The target is a YCII-related domain-containing protein from Pseudomonadota, and the sequence used here may represent a single domain of it. Its binding site combines a helical face, several strand residues and the neighbouring loops, offering a mixture of hydrophobic and charged side chains. The starting design, an 83-residue minibinder, meets this surface with its second and third helices.

Target sequence: MQKYVLVYRGHPDFENREEGANHMEAWRAWSAGLGDHMVDPGMPVSAVHRINPNRSVTAGDPSDPLAGVTIIQAESMEQAVELASKCPHLDAGGSMEVAEAMDMEM

Starting binder sequence: SIEELVREVLRVAREARAGQAFMFYFGYFRYHASSKGSASVEKLIEYLEVYLEFLEEEVKDPEAREKLKKLINELIEELRENN

The two are predicted to dock like this:
Amino acid sequence: MQKYVLVYRGHPDFENREEGANHMEAWRAWSAGLGDHMVDPGMPVSAVHRINPNRSVTAGDPSDPLAGVTIIQAESMEQAVELASKCPHLDAGGSMEVAEAMDMEM
Amino acid sequence: SIEELVREVLRVAREARAGQAFMFYFGYFRYHASSKGSASVEKLIEYLEVYLEFLEEEVKDPEAREKLKKLINELIEELRENN
């Protein structure tokens, strides 16, 4: 299977405790449902800094901040997108990018 | 301080190999608790109460669960004192 990088953007927010708990359950279900497609559950990130070509440092994009990275494997980009499209991160205002990893080994 | 407690929760959870859902949901909390977020103290405490609810499911090591429970309760207390 080919590896794909899931890039999470944005930080979902919740109206109350019940919505937060439901989101946690959905995340748990999605993560478990990936099964053998999960390569590296990855990490959330914060405090993003951009290093510009002139070597100056600015904040990351505040309108669409990087929130985390996961690595999955799938038979195709279409399958990778289908798996990612079910992620609860999307349900509360987040967005995701799916990038094909340049596989250097089989 | 609140930031020190947040870092300690992340450290313990990562070392205990907390589940993906727990880790990413804590990322949401940390963002909304930061200077870039706008969540009220009451909202932030609600996030933390969800973690307490899911500790047994997301963190398998009993010693790590007890340490996280203590840290998260301390974080709740700090938030209440600083509202």

All structures here are predictions, and every change in binding is a computational model's assessment of them rather than a measurement. Each variant is built from the current lead, the best design so far, and compared with it. Substitutions always refer to the binder.

The first variant combines A21I and E49A. In the starting design, binder A21 on helix 2 lies against target W27 and R28, while E49 on helix 3 forms a salt bridge with target R17. The variant ranks far worse and is set aside. No reliable complex is predicted, so crowding by isoleucine and loss of the charge pair remain possible causes that cannot be separated.

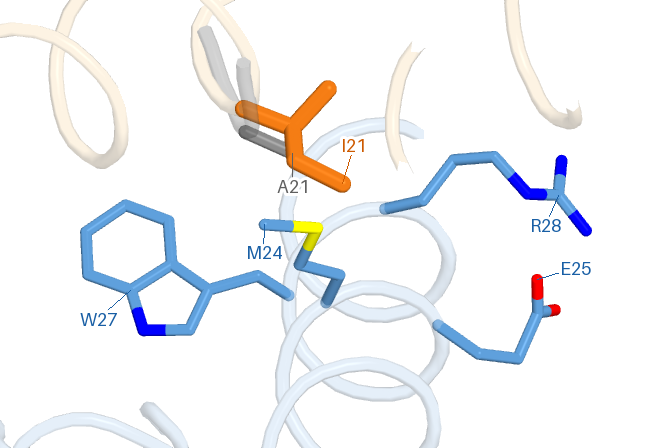
A21I beside target M24, E25, W27 and R28, with the old side chain gray, the new one orange and target residues blue, as in all close-ups. Only one of the repeated predictions is pictured each time, with dashes for its possible hydrogen bonds; only those that persist from model to model count as bonds in the text.

R30Y changes a helix 2 arginine that only grazes target S46. The substitution is predicted to improve binding, and this variant becomes the current lead. Tyrosine rests against S46, probably because a flat, relatively rigid ring covers this loop more steadily than a flexible charged chain.

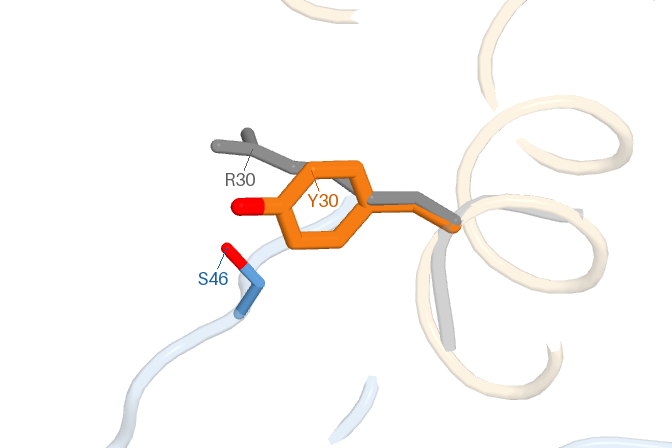
R30Y beside target S46.

On helix 3, Y47E replaces a tyrosine that hydrogen-bonds to target D13 and lies against target F14. The variant scores below the lead and is dropped. Glutamate keeps neither interaction and brings a negative charge close to D13, while binder Y28 also loses contact with F14. Both repulsion and poorer coverage of this loop may contribute.

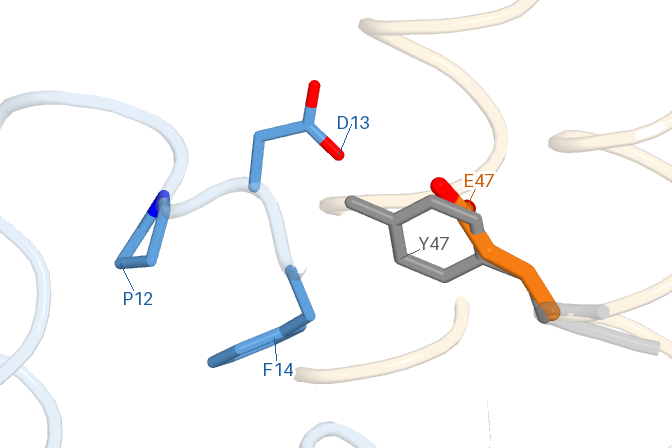
Y47E beside target P12, D13 and F14.

K43Y and E53K alter charges along the same helix. Binder K43 forms a salt bridge with target D13 and a hydrogen bond to the backbone of F14, while E53 pairs with target R17. Together the substitutions are predicted to impair binding severely. Y43 hydrogen-bonds to D13, but binder Y47 ceases to do so, and K53 merely brushes target A21. The loss of the salt bridges is a plausible cause, though the share of each substitution is unknown.

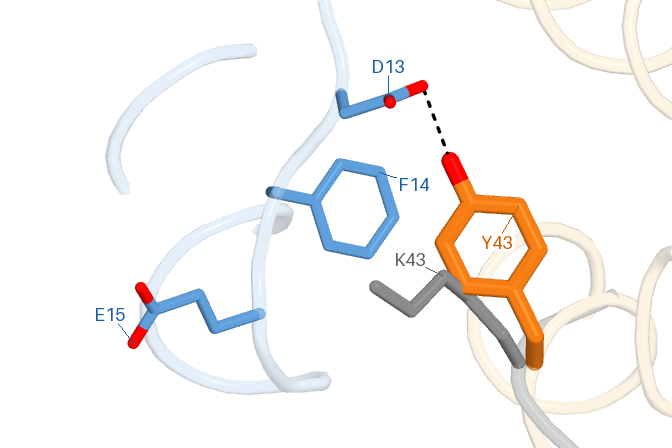
K43Y beside target D13, F14 and E15.

The next variant carries F24I and E49Q. Binder F24 on helix 2 occupies a pocket formed by target Y8, W27, G42, M43, P44 and G68, whereas E49 has little contact with target R17 in the current lead. The pair ranks worse and is not retained. Q49 lies against R17, but I24 reaches only W27. The shorter, branched side chain seems to leave the pocket underfilled, although its effect is not tested alone.

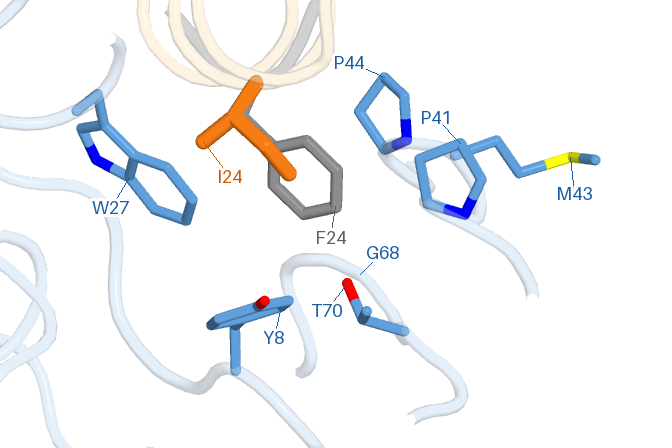
F24I among target Y8, W27, P41, M43, P44, G68 and T70.

E58D shortens a helix 3 glutamate that lies along target R28 and forms a salt bridge with it. This variant scores far below the lead. Aspartate hardly reaches R28, and some helix 2 contacts rearrange. Since the charge is unchanged, the result suggests that the extra methylene of glutamate is needed to bring the carboxylate to its partner.

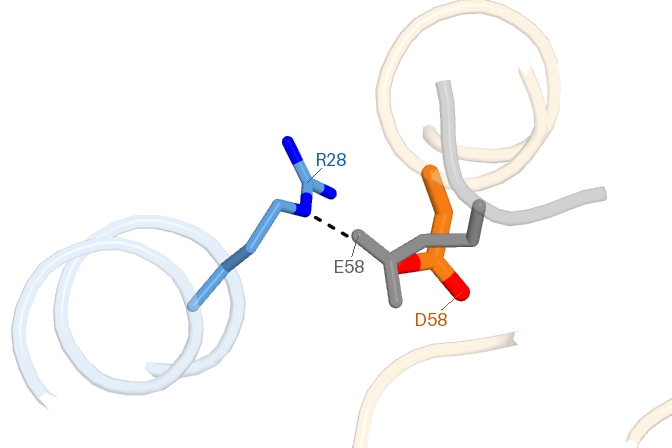
E58D beside target R28.

L10E and E46N are introduced together. Binder L10 on helix 1 has no steady contact with the target, while E46 on helix 3 sits against target N16 and R17. The variant ranks better and becomes the new lead. E10 remains outside the interface and N46 keeps the same neighbours, but binder K43 gains a salt bridge to target E15 and binder Y25 reaches target H23. Removing a negative charge near E15 may help, though a contribution from L10E cannot be excluded.

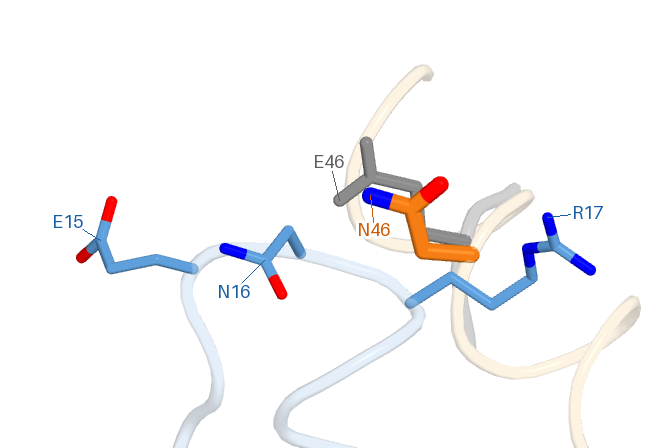
E46N beside target E15, N16 and R17.

F54M exchanges a helix 3 phenylalanine whose ring spans target A21, M24, E25 and R28. It is predicted to impair binding greatly. Methionine retains only the contact with M24, suggesting that hydrophobicity alone is insufficient and that a broad ring is needed to cover this face of the target helix.

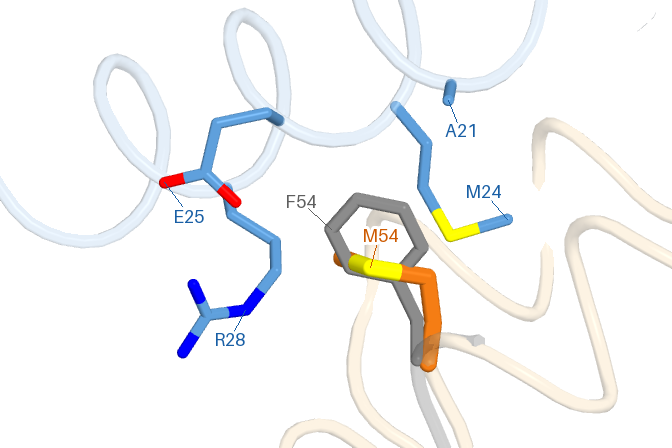
F54M beside target A21, M24, E25 and R28.

Y47E returns in combination with A39I. Binder A39 lies in a loop without steady target contact, and Y47 again engages target D13 and F14. The variant ranks about level with the lead, which is kept. I39 now touches D13, while E47 is only marginally in contact with it. Isoleucine may offset the loss of tyrosine, but the lead has also changed since Y47E was tried alone, so compensation is uncertain.

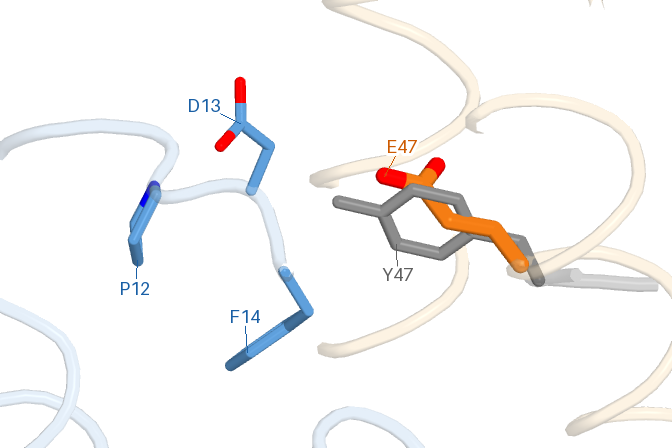
Y47E, introduced with A39I, beside target P12, D13 and F14.

Y25L replaces a helix 2 tyrosine in contact with target F14, G20, H23 and M24. Predicted binding is essentially unchanged, and the lead keeps its tyrosine. Leucine preserves the contacts with H23 and M24 and trades the others for W27. This position apparently accepts different hydrophobic shapes without requiring a ring or hydroxyl.

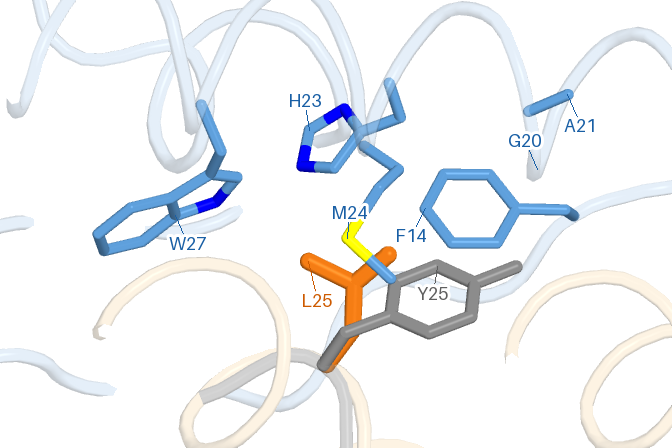
Y25L among target F14, G20, A21, H23, M24 and W27.

Another variant joins Y47F to E58D, removing the hydroxyl of the tyrosine that hydrogen-bonds to target D13 and shortening the glutamate paired with target R28. It ranks far worse, and the model finds no dependable placement for the binder. Because E58D was already very costly alone, the result says little about phenylalanine at position 47.

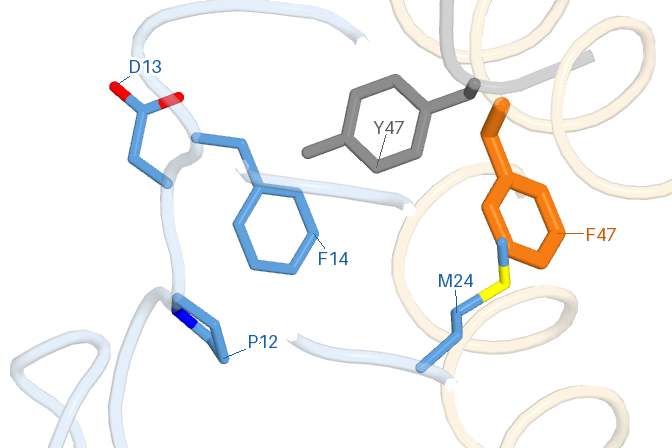
Y47F, introduced with E58D, beside target P12, D13, F14 and M24.

A21V is also tested with E58D. Binder A21 touches target W27 and R28, so both substitutions concern neighbours of the same arginine. The combination scores far below the lead and yields no trustworthy complex. Valine may crowd the site, but the shortened acid could account for the outcome by itself.

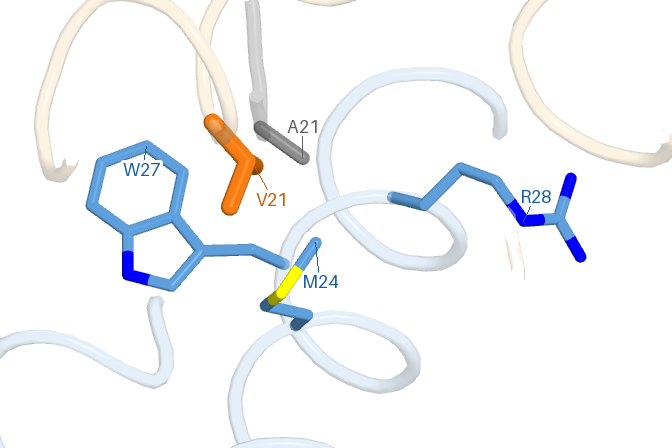
A21V, introduced with E58D, beside target M24, W27 and R28.

A21L and F24M change nearby positions on helix 2: the alanine against target W27 and R28, and the phenylalanine in the pocket around target Y8 and P44. The predicted impairment of binding is large, and the binder's placement is too uncertain to assign contacts. Every variant enlarging A21 has fared this way, which is consistent with limited room, although each carries a second substitution.

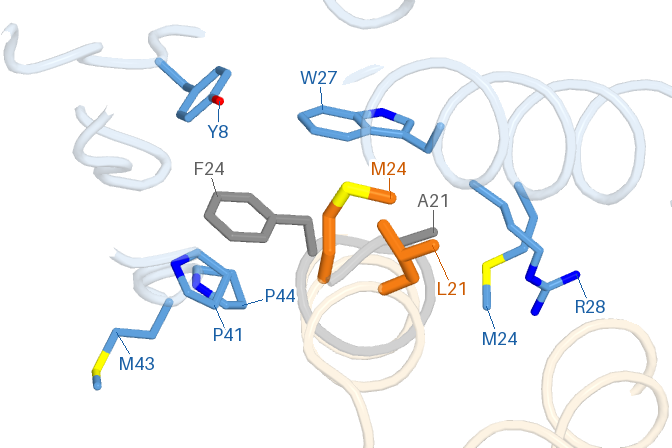
A21L and F24M among target Y8, M24, W27, R28, P41, M43 and P44.

G27I adds a side chain to a helix 2 glycine that makes only glancing contact with target H11 and P44. The variant ranks worse. Isoleucine touches target P44, V45 and S46, while elsewhere some hydrogen bonds form and binder Q20 and Y25 lose their packing with target S31 and H23, respectively. The added bulk may displace the helix, so new local contacts need not mean a better overall fit.

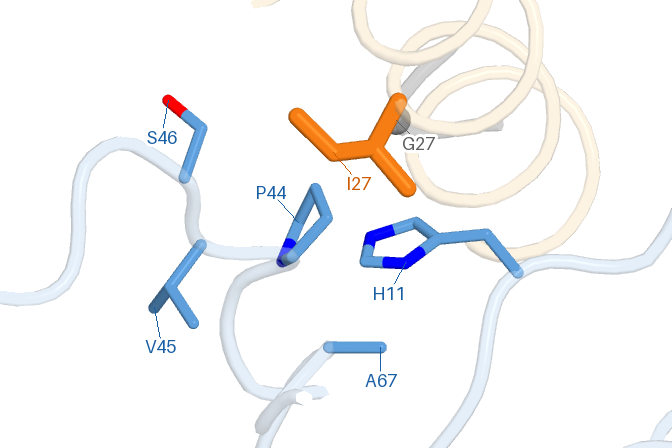
G27I beside target H11, P44, V45, S46 and A67.

F24M is next paired with F22L on the same helix. Binder F24 fills the pocket described above, whereas F22 only skims target M24. The variant scores about the same as the lead and is not adopted. L22 remains peripheral, and the new methionine holds target Y8, W27 and P44, perhaps because it can extend further into the pocket than isoleucine. This tolerance points to A21L as the likelier liability in the earlier pairing.

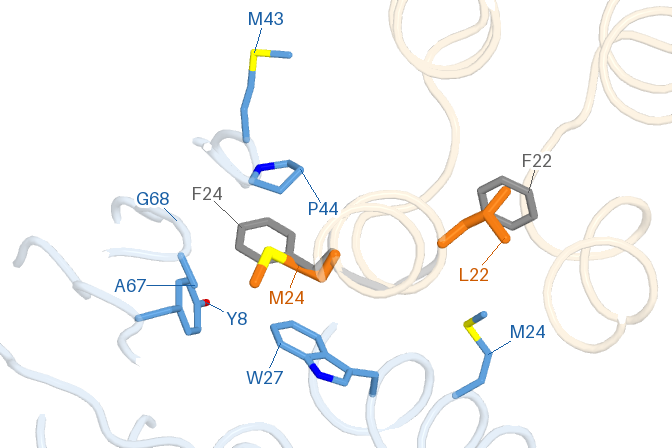
F22L and F24M among target Y8, M24, W27, M43, P44, A67 and G68.

F24Y and F54I alter both the phenylalanine in the pocket and the one spanning target A21, M24, E25 and R28. The variant ranks far worse. Y24 preserves the pocket contacts and adds hydrogen bonds to the backbone of target P41, M43 and V69, but I54 touches only target M24. The resemblance to F54M implicates the missing ring at position 54, leaving the merit of Y24 unresolved.

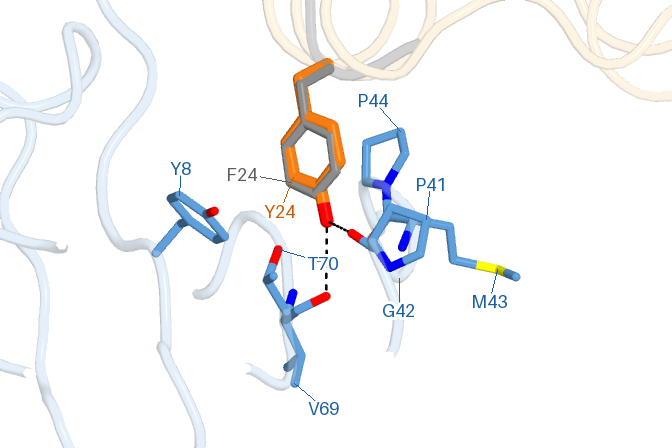
F24Y, introduced with F54I, among target Y8, P41, G42, M43, P44, V69 and T70.

K43H and V50W both fall on helix 3. Binder K43 forms salt bridges with target D13 and E15, and V50 fits against target R17, G20, A21 and M24. This pair is predicted to impair binding drastically, with no credible bound arrangement emerging. Histidine is shorter than lysine and mostly uncharged, while tryptophan is probably too large for such a close approach between helices. Either could be responsible.

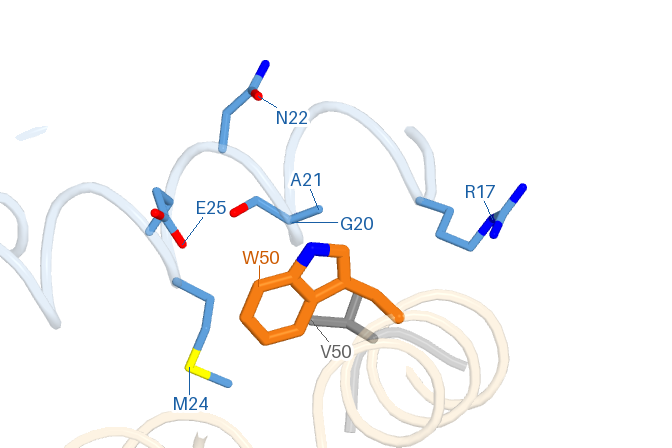
V50W laid onto the earlier design's pose, beside target R17, G20, A21, N22, M24 and E25.

Y30R and N46E restore starting residues where binder Y30 touches target S46 and N46 touches target N16 and R17. The variant scores below the lead. R30 makes only slight contact with S46, and although E46 keeps the same neighbours, binder K43 no longer rests against target E15. The result agrees with the earlier gains and shows that L10E, still present, cannot sustain them alone.

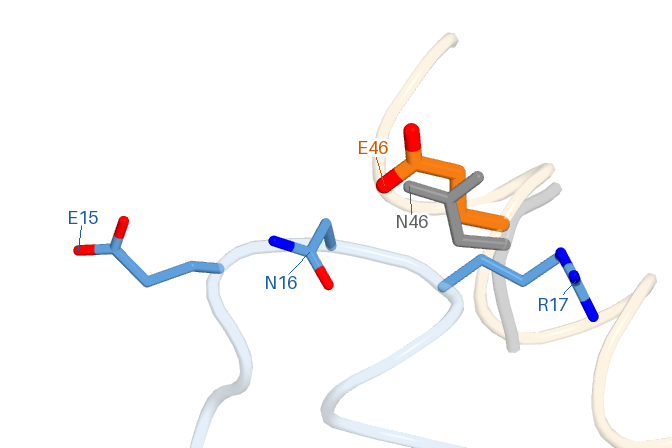
N46E, introduced with Y30R, beside target E15, N16 and R17.

F22W and Y51L change residues on helices 2 and 3 that both border target M24, F22 only loosely and Y51 more closely. The variant is predicted to improve binding and takes over as the lead. W22 now lies against that methionine while L51 largely withdraws. Binder M23 also gains contact with target P44, and binder Q20 and Y28 engage target W27, though a few other contacts lapse. The smaller leucine may make room for tryptophan, but neither substitution can be credited separately.

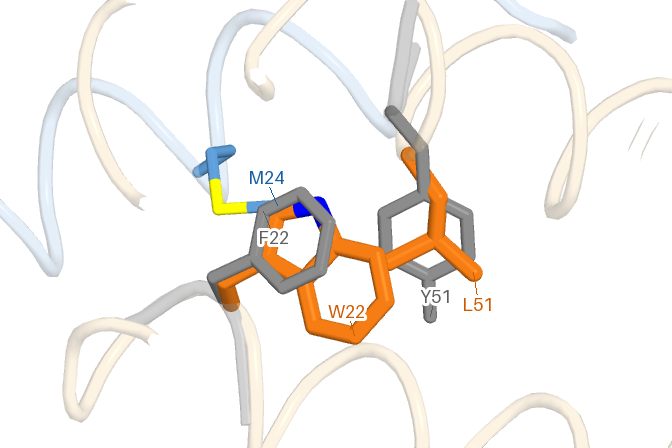
F22W and Y51L beside target M24.

This variant is the best design overall. It carries L10E, F22W, R30Y, E46N and Y51L, ranks far better than the starting design, and has a confidently predicted interface.

Final binder sequence: SIEELVREVERVAREARAGQAWMFYFGYFYYHASSKGSASVEKLINYLEVLLEFLEEEVKDPEAREKLKKLINELIEELRENN

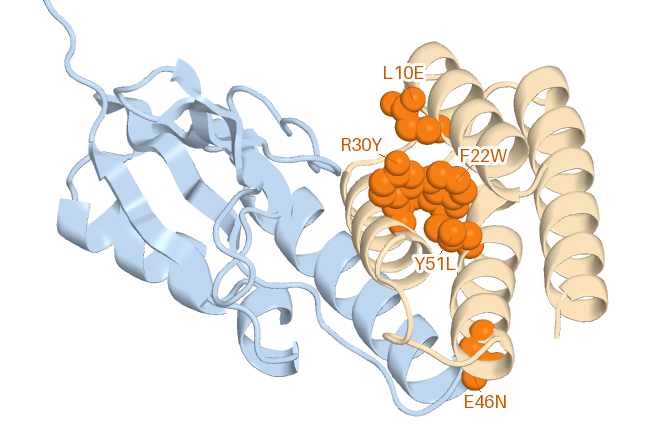
The final complex, with the target pale blue, the binder pale orange and side chains that differ from the start shown as orange spheres.

Against this target, the predictions favor a hydrophobic centre flanked by well-placed polar groups. Binder position 54 appears to need a broad ring such as phenylalanine across target A21, M24, E25 and R28, and position 58 a glutamate long enough to pair with R28. Position 24 suits phenylalanine in the pocket lined by target Y8, W27 and P44, with methionine tolerated in one pairing. Binder Q20, Y28 and H32 supply hydrogen bonds, to target T70, H89 and the H11–P12 backbone respectively, but their importance is untested by substitution.

Around this centre, the model favors tyrosine at position 30 against target S46 and supports keeping binder K43 and Y47 at target D13, with E53 opposite target R17. Binder W22 with L51, and N46 with E10, are favored as pairs, while position 25 accepts tyrosine or leucine. The changes to avoid are shortening E58, replacing the ring at position 54 with an aliphatic chain, and placing a bulky residue at position 27. On less direct evidence, the predictions also favor keeping positions 21 and 50 small and avoiding negative charge close to target D13.